The surface this nanobody covers is built mostly from two helical stretches and the loops beside them, with aromatic and aliphatic side chains lying among polar and charged ones. It belongs to a core-binding (CB) domain-containing protein from Acidobacteriota.

Target sequence: MTEMRKRMIESLQPAGFSERTQEAYVRAGRRLAEHYHKSPDLITEEELRQYFLYIKNVKKYARPTTTIALCGIKFFFEKTLGTRWDDL

Starting nanobody sequence: EVQLLESGGGEVQPGGSLRLSCAASGFTFRNSIMSWYRQAPGKQREWVSVIMENGMTLYAESVKGRFTISRDNAKNTLYLQMSSLRAEDTAVYYCARHEIDEDGDVYESWGQGTLVTVKP

Co-folded model of the target and the binder:
Amino acid sequence: MTEMRKRMIESLQPAGFSERTQEAYVRAGRRLAEHYHKSPDLITEEELRQYFLYIKNVKKYARPTTTIALCGIKFFFEKTLGTRWDDL
Amino acid sequence: EVQLLESGGGEVQPGGSLRLSCAASGFTFRNSIMSWYRQAPGKQREWVSVIMENGMTLYAESVKGRFTISRDNAKNTLYLQMSSLRAEDTAVYYCARHEIDEDGDVYESWGQGTLVTVKP
């Protein structure tokens, strides 16, 4: 958990994102991990697909927050973990 | 002061293509998260696509493989290339900028929209 957070921050810094964006992206990764009660790197593709459906269908009333969460999670998996994701 | 001006909408046959543009001003475009949304008559506004500051993109499942979001930071312009258009794509398309304030809350600035009609 702490190590994954550190790696994500280290990935974000060279990308030139603002501090506010970095905080929002880190928060998105944390909430994903809290939803499944496991380290984000252990989350499967199917679990992630179901999480995006959950955000869209259950929490959709916060549209701007949902979009930023999707961005942060995609960044985490592609840039921090090096995992290629299908567009969801 | 933030201004987003969409253009490129119009009527098209099913299977056709259109390219939407959004001219942006009043903020540092290259540091912004930009999205396209759409609203069909009688429906709620729905997310279509987002492009991140670093060029990474995400798409709604309904448009994946058919639409391409892009940005030209030199021209402060956001684009949406639409292909294989279907009647269900008929909507007003909105350009949006995502802003995160000092408290971490996320807000959107919107353009006035451009109408896309896919004729049966």
């Amino acid at each position: 958990m702490t190590e994954m957070r550190k790696r994500m921050i280290e990935s974000l810094q060279p990308a030139g994102f603002s501090e506010r964006t970095q905080e929002a992206y880190v928060r998105a990764g944390r909430r994903l991990a809290e939803h499944y009660h496991k380290s984000p790197d252990l989350i499967t593709e199917e679990e992630l697909r179901q999480y995006f459906l959950y955000i869209k269908n259950v929490k959709k009333y916060a549209r701007p927050t949902t979009t930023i969460a999707l961005c942060g999670i995609k960044f985490f998996f592609e840039k921090t973990l090096g995992t290629r994701w299908d567009d969801l | 002061e933030v201004q987003l001006l969409e253009s490129g909408g119009g009527e098209v046959q099913p299977g056709g293509s259109l390219r939407l543009s959004c001219a942006a001003s009043g903020f540092t475009f290259r540091n912004s998260i930009m999205s396209w949304y759409r609203q069909a008559p009688g429906k709620q506004r729905e997310w279509v696509s987002v492009i991140m500051e670093n060029g990474m993109t995400l798409y709604a499942e309904s448009v994946k493989g058919r639409f391409t979001i892009s940005r030209d930071n030199a021209k402060n312009t956001l684009y949406l290339q639409m292909s294989s258009l279907r009647a269900e794509d008929t909507a007003v398309y909105y350009c949006a900028r995502h802003e995160i304030d000092e408290d971490g809350d996320v807000y959107e600035s919107w353009g006035q929209g451009t109408l896309v009609t896919v004729k049966p």

Residues are numbered sequentially along each chain, without an antibody numbering scheme. All structures here are predictions, and every effect on binding is computed from them rather than measured.

At the start, the binder's CDR2 loop lies across target F17, Y25, C71 and K74, while CDR1 reaches target Y25 and I68. CDR3 spans from target R20 and A24 to P64, T67 and I68. Each variant is built on the current lead, initially this design, and compared with it.

Together, N54M, E102D and V106H are predicted to diminish binding. In the lead, binder N54 rests on target F17, binder E102 forms a salt bridge with target R20, and binder V106 sits against target P64 and I68. The variant has no reliable pose. Histidine may suit that nonpolar patch poorly, but the three effects cannot be separated.

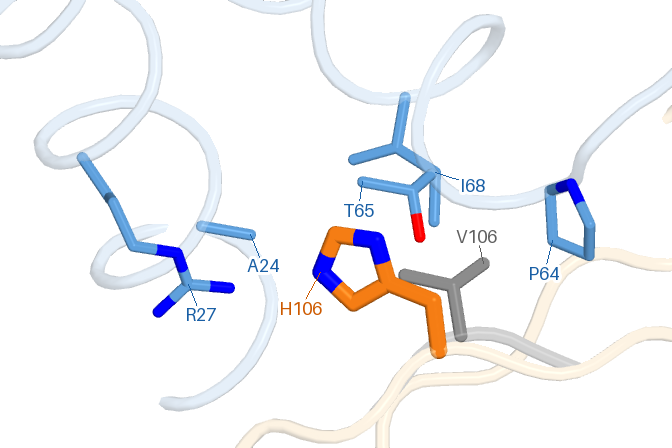
V106H near target P64, T65 and I68, with the old side chain gray, the new one orange and target residues blue. Here and below, any dashes link polar atoms that lie close in one sampled model; the text follows the consensus of the predictions, so the two can differ.

With M52A, N54G and E102D, the modelled interaction gets much weaker. All three edits shorten side chains that touch the target, including binder M52, which lies against target Y25, C71 and F75. Lost contact is a plausible cause, though there is no dependable structure to check.

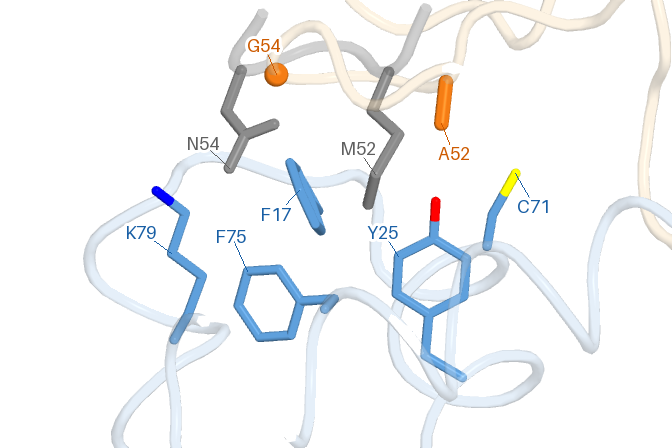
M52A and N54G beside target F17, Y25, C71 and F75.

H98Y, in CDR3, is predicted to boost binding and becomes the current lead. The histidine touches target T67 and I68; tyrosine keeps both and also reaches target P64. Its larger ring probably covers more of this uncharged helical surface.

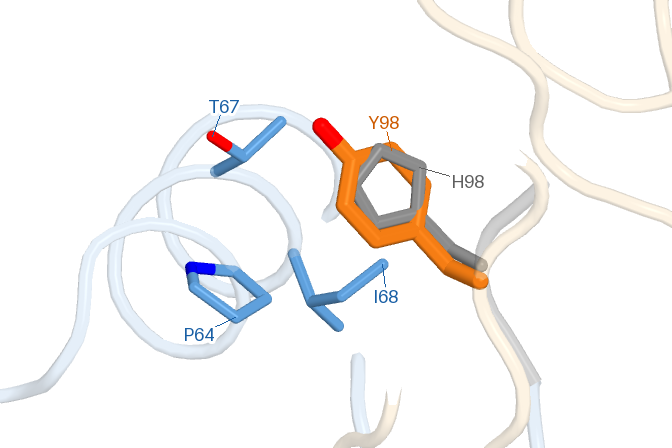
H98Y with target P64, T67 and I68.

Combining E53M, T57E and I100Q makes the modelled interaction far weaker, and the binder can no longer be placed with confidence. In the lead, binder E53 hydrogen-bonds to target T21 and Y25, the backbone of binder T57 bonds to target K74, and binder I100 leans on target R20 and A24. Removing a carboxylate from a polar site or making a nonpolar contact polar could each be costly.

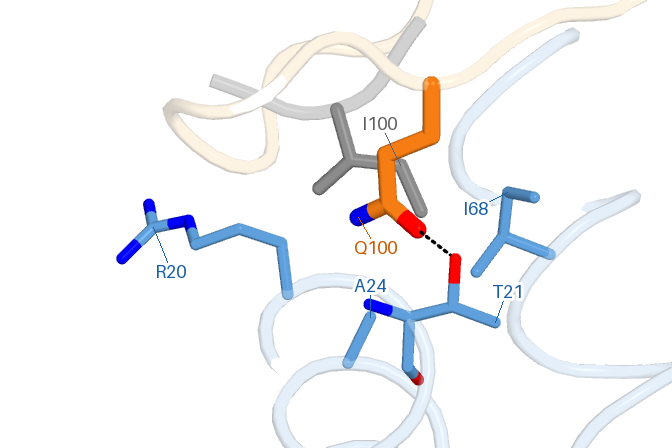
I100Q among target R20, T21, A24 and I68.

E53R alone is predicted to diminish binding sharply, leaving no trustworthy pose. The binder's glutamate lies against target F17 and accepts hydrogen bonds from target T21 and Y25. Arginine is longer, positively charged and a hydrogen-bond donor, so it probably cannot fill that role.

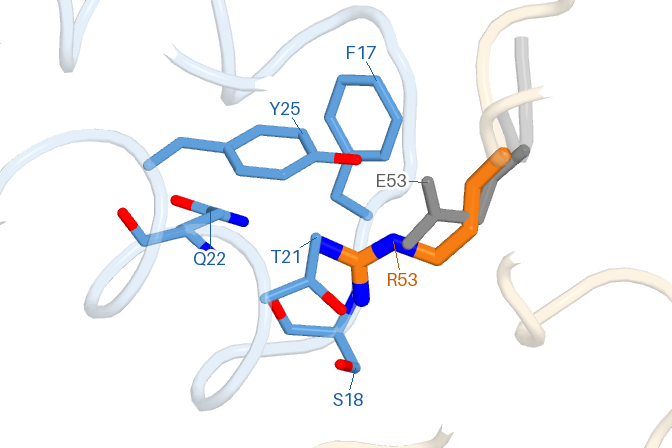
E53R laid onto the earlier design's pose, near target F17, S18, T21 and Y25.

With N31G, I33Y and S35R, all in CDR1, the modelled interaction gets much weaker. Binder N31 and S35 only graze target G16 and T67, respectively, whereas binder I33 nestles against target Y25 and I68. Tyrosine and arginine may crowd the interface, but the variant's placement is too uncertain to tell.

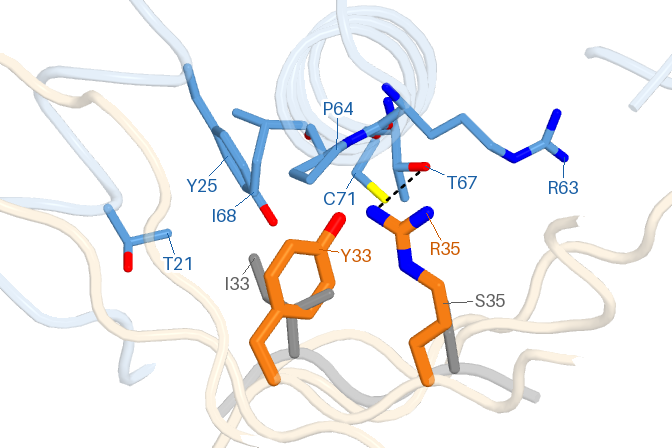
I33Y and S35R with target Y25, T67, I68 and C71.

I33L leaves predicted binding about the same, so the lead keeps isoleucine. Leucine retains target I68 and trades target Y25 for C71, apparently an even exchange of nonpolar contacts. The hydrogen bond from binder E53 to target Y25 also disappears without an evident net cost.

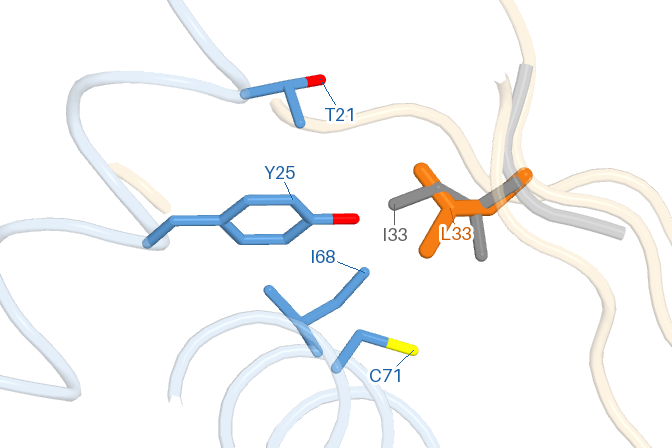
I33L beside target Y25, I68 and C71.

V106D, in CDR3, is predicted to diminish binding severely, and no reliable placement emerges. The lead's valine rests against target P64, T65 and I68. Aspartate would have to shed water beside this largely nonpolar patch, a likely penalty that also fits the earlier variant containing V106H.

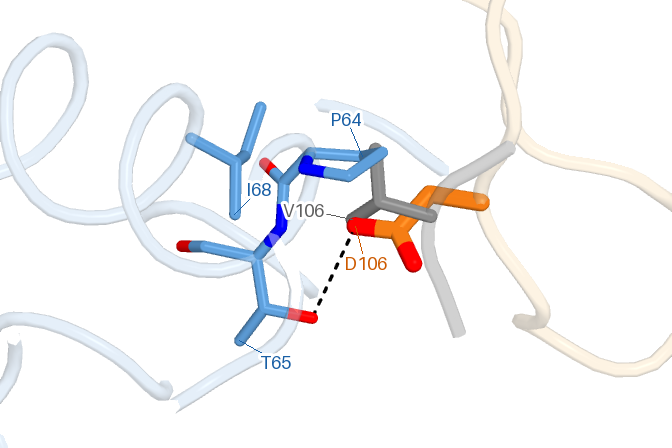
V106D with target P64, T65 and I68.

E53D weakens the modelled interaction. Aspartate keeps the charge, the contact with target F17 and the bond to target T21, but loses the bond to target Y25. Nearby packing shifts too, with binder I33 leaving target Y25 and binder V50 leaving target C71. Since the I33L variant tolerates losing the same bond, the cost may lie in how the shorter side chain seats the loop.

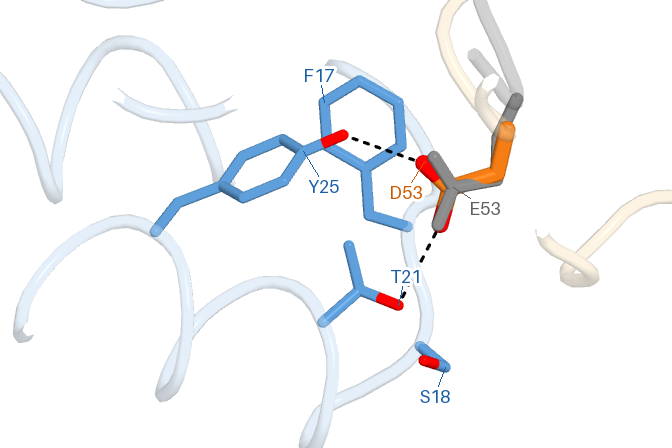
E53D with target F17, S18, T21 and Y25.

M52D strengthens the modelled interaction and joins H98Y in the current lead. Methionine lies against target Y25, C71 and F75, whereas aspartate touches target F17 and hydrogen-bonds to target Y25. Binder E53 gives up its own bond to that tyrosine and gains bonds to the backbone and side chain of target S18. This richer polar network seems to outweigh the lost packing: a tyrosine offers a hydroxyl as well as a ring.

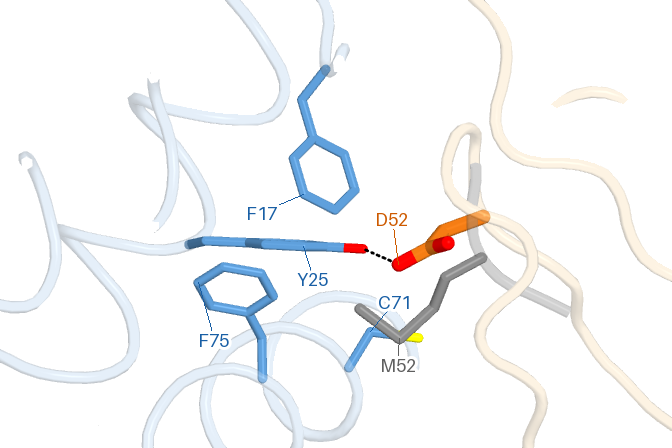
M52D among target F17, Y25, C71 and F75.

On this new lead, E53D is again predicted to diminish binding. Aspartate keeps all of glutamate's partners, target F17, S18 and T21, so its own contacts do not explain the result. Binder I33 again parts from target Y25, which may reflect a small shift in how the binder sits.

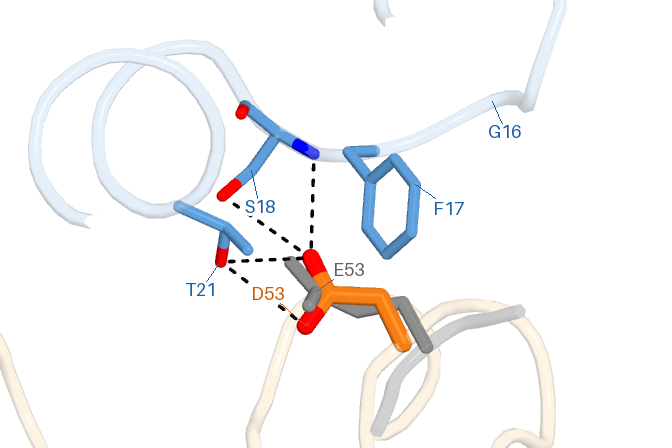
E53D near target G16, F17, S18 and T21.

E102Q makes no appreciable difference to predicted binding and is not kept. Although binder E102 pairs with target R20 in the starting design, it only brushes that residue in the current lead, as does glutamine. The charge appears dispensable here.

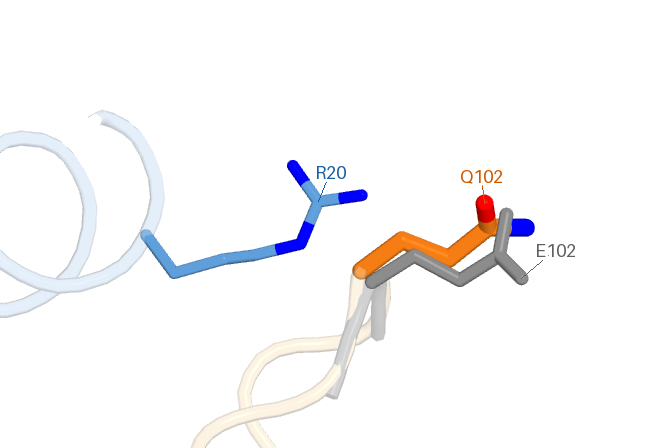
E102Q beside target R20.

With D52M, D101Y and E102Y, the modelled interaction gets weaker. The restored methionine touches target F17, Y25 and C71 but lacks aspartate's hydrogen bond to the tyrosine. Binder positions 101 and 102 hardly meet target R20 before or after. The reversion is the likeliest cause, given the result for M52D alone, though the new tyrosines may contribute.

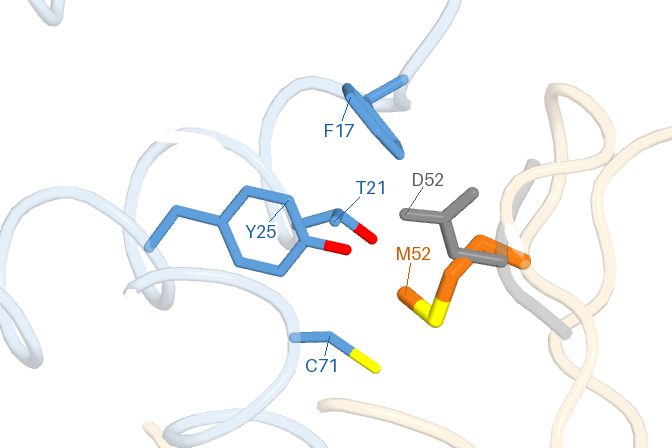
D52M with target F17, Y25 and C71.

The combination of I33V, D52E and Y98F is predicted to diminish binding greatly. Valine keeps target I68 but loses target Y25, glutamate still bonds to target Y25, and phenylalanine retains target P64, T67 and I68. Despite some new contacts elsewhere, binder M56 and T57 both lose their hold on target K74. The longer acid at binder position 52 may displace CDR2, but no single edit can be blamed.

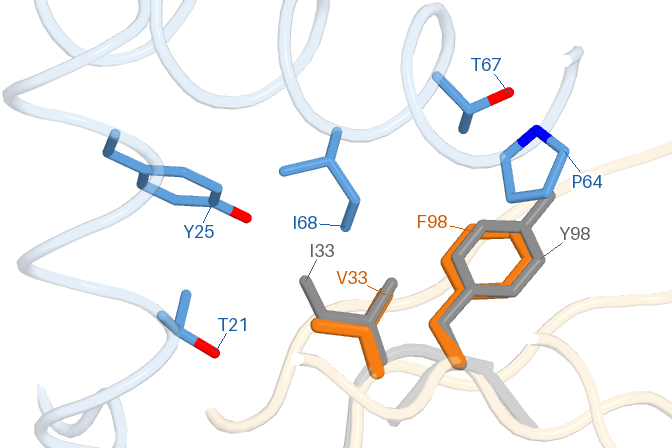
Y98F and I33V near target Y25, P64, T67 and I68.

Y59F, G104M and E108V together are predicted to boost binding, and all three enter the current lead. Binder position 59 has no lasting target contact with either ring, and binder position 108 touches target P64 before and after. In CDR3, glycine 104 only grazes target R27, whereas methionine lies along target E23, A24 and R27. That added coverage could explain the gain, though no variant isolates it.

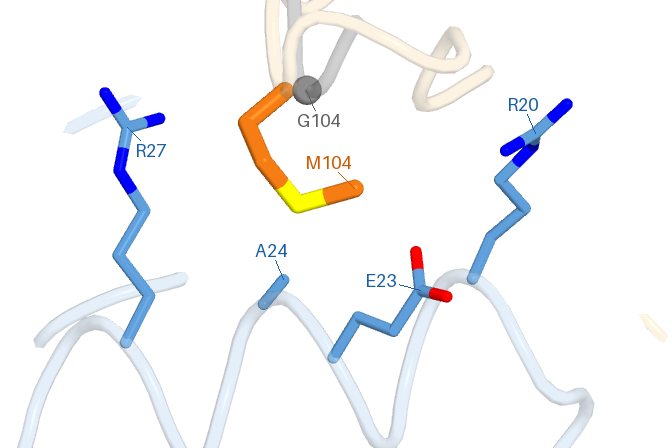
G104M beside target R20, E23, A24 and R27.

After M104L, the modelled interaction is essentially unchanged, and the lead keeps methionine. Leucine covers the same target residues, E23, A24 and R27, and adds a backbone hydrogen bond to target R27 without evident benefit. Either nonpolar side chain seems to serve.

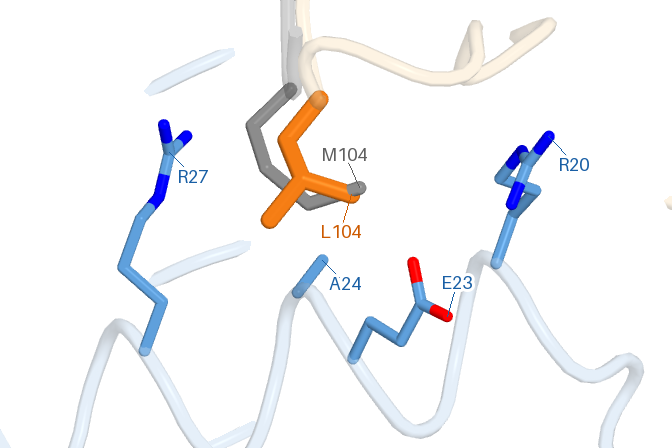
M104L with target R20, E23, A24 and R27.

The best design overall carries M52D, Y59F, H98Y, G104M and E108V. It is predicted to bind far more strongly than the start, through a confidently modelled interface.

Final nanobody sequence: EVQLLESGGGEVQPGGSLRLSCAASGFTFRNSIMSWYRQAPGKQREWVSVIDENGMTLFAESVKGRFTISRDNAKNTLYLQMSSLRAEDTAVYYCARYEIDEDMDVYVSWGQGTLVTVKP

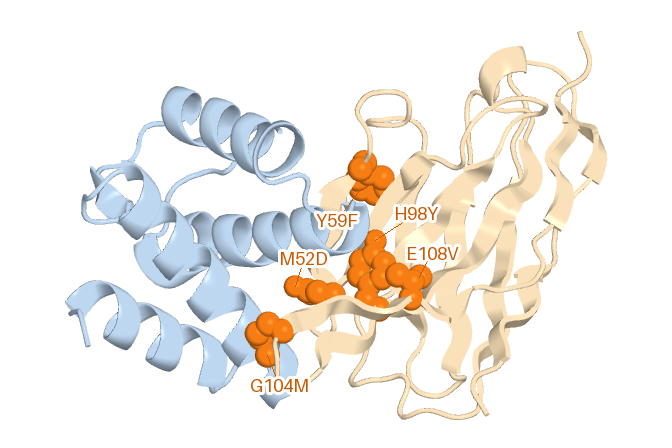
The whole final complex, with the target pale blue, the binder pale orange and side chains that differ from the start as orange spheres.

Against this target, the predictions favor a pair of acids in CDR2: binder D52 bonding to target Y25, and binder E53 bonding to target S18 and T21. Further along, binder M56, L58 and the backbone of T57 hold the helix around target K74. The patch around target P64 and I68 favors tyrosine at binder position 98, valine at 106 and isoleucine or leucine at 33. Methionine or leucine at binder position 104 covers target E23, A24 and R27, while the charge at binder position 102 appears optional. The predictions argue against shortening binder E53 or reversing its charge, against an acid at binder position 106 and, less certainly, against bulky side chains at binder positions 33 and 35.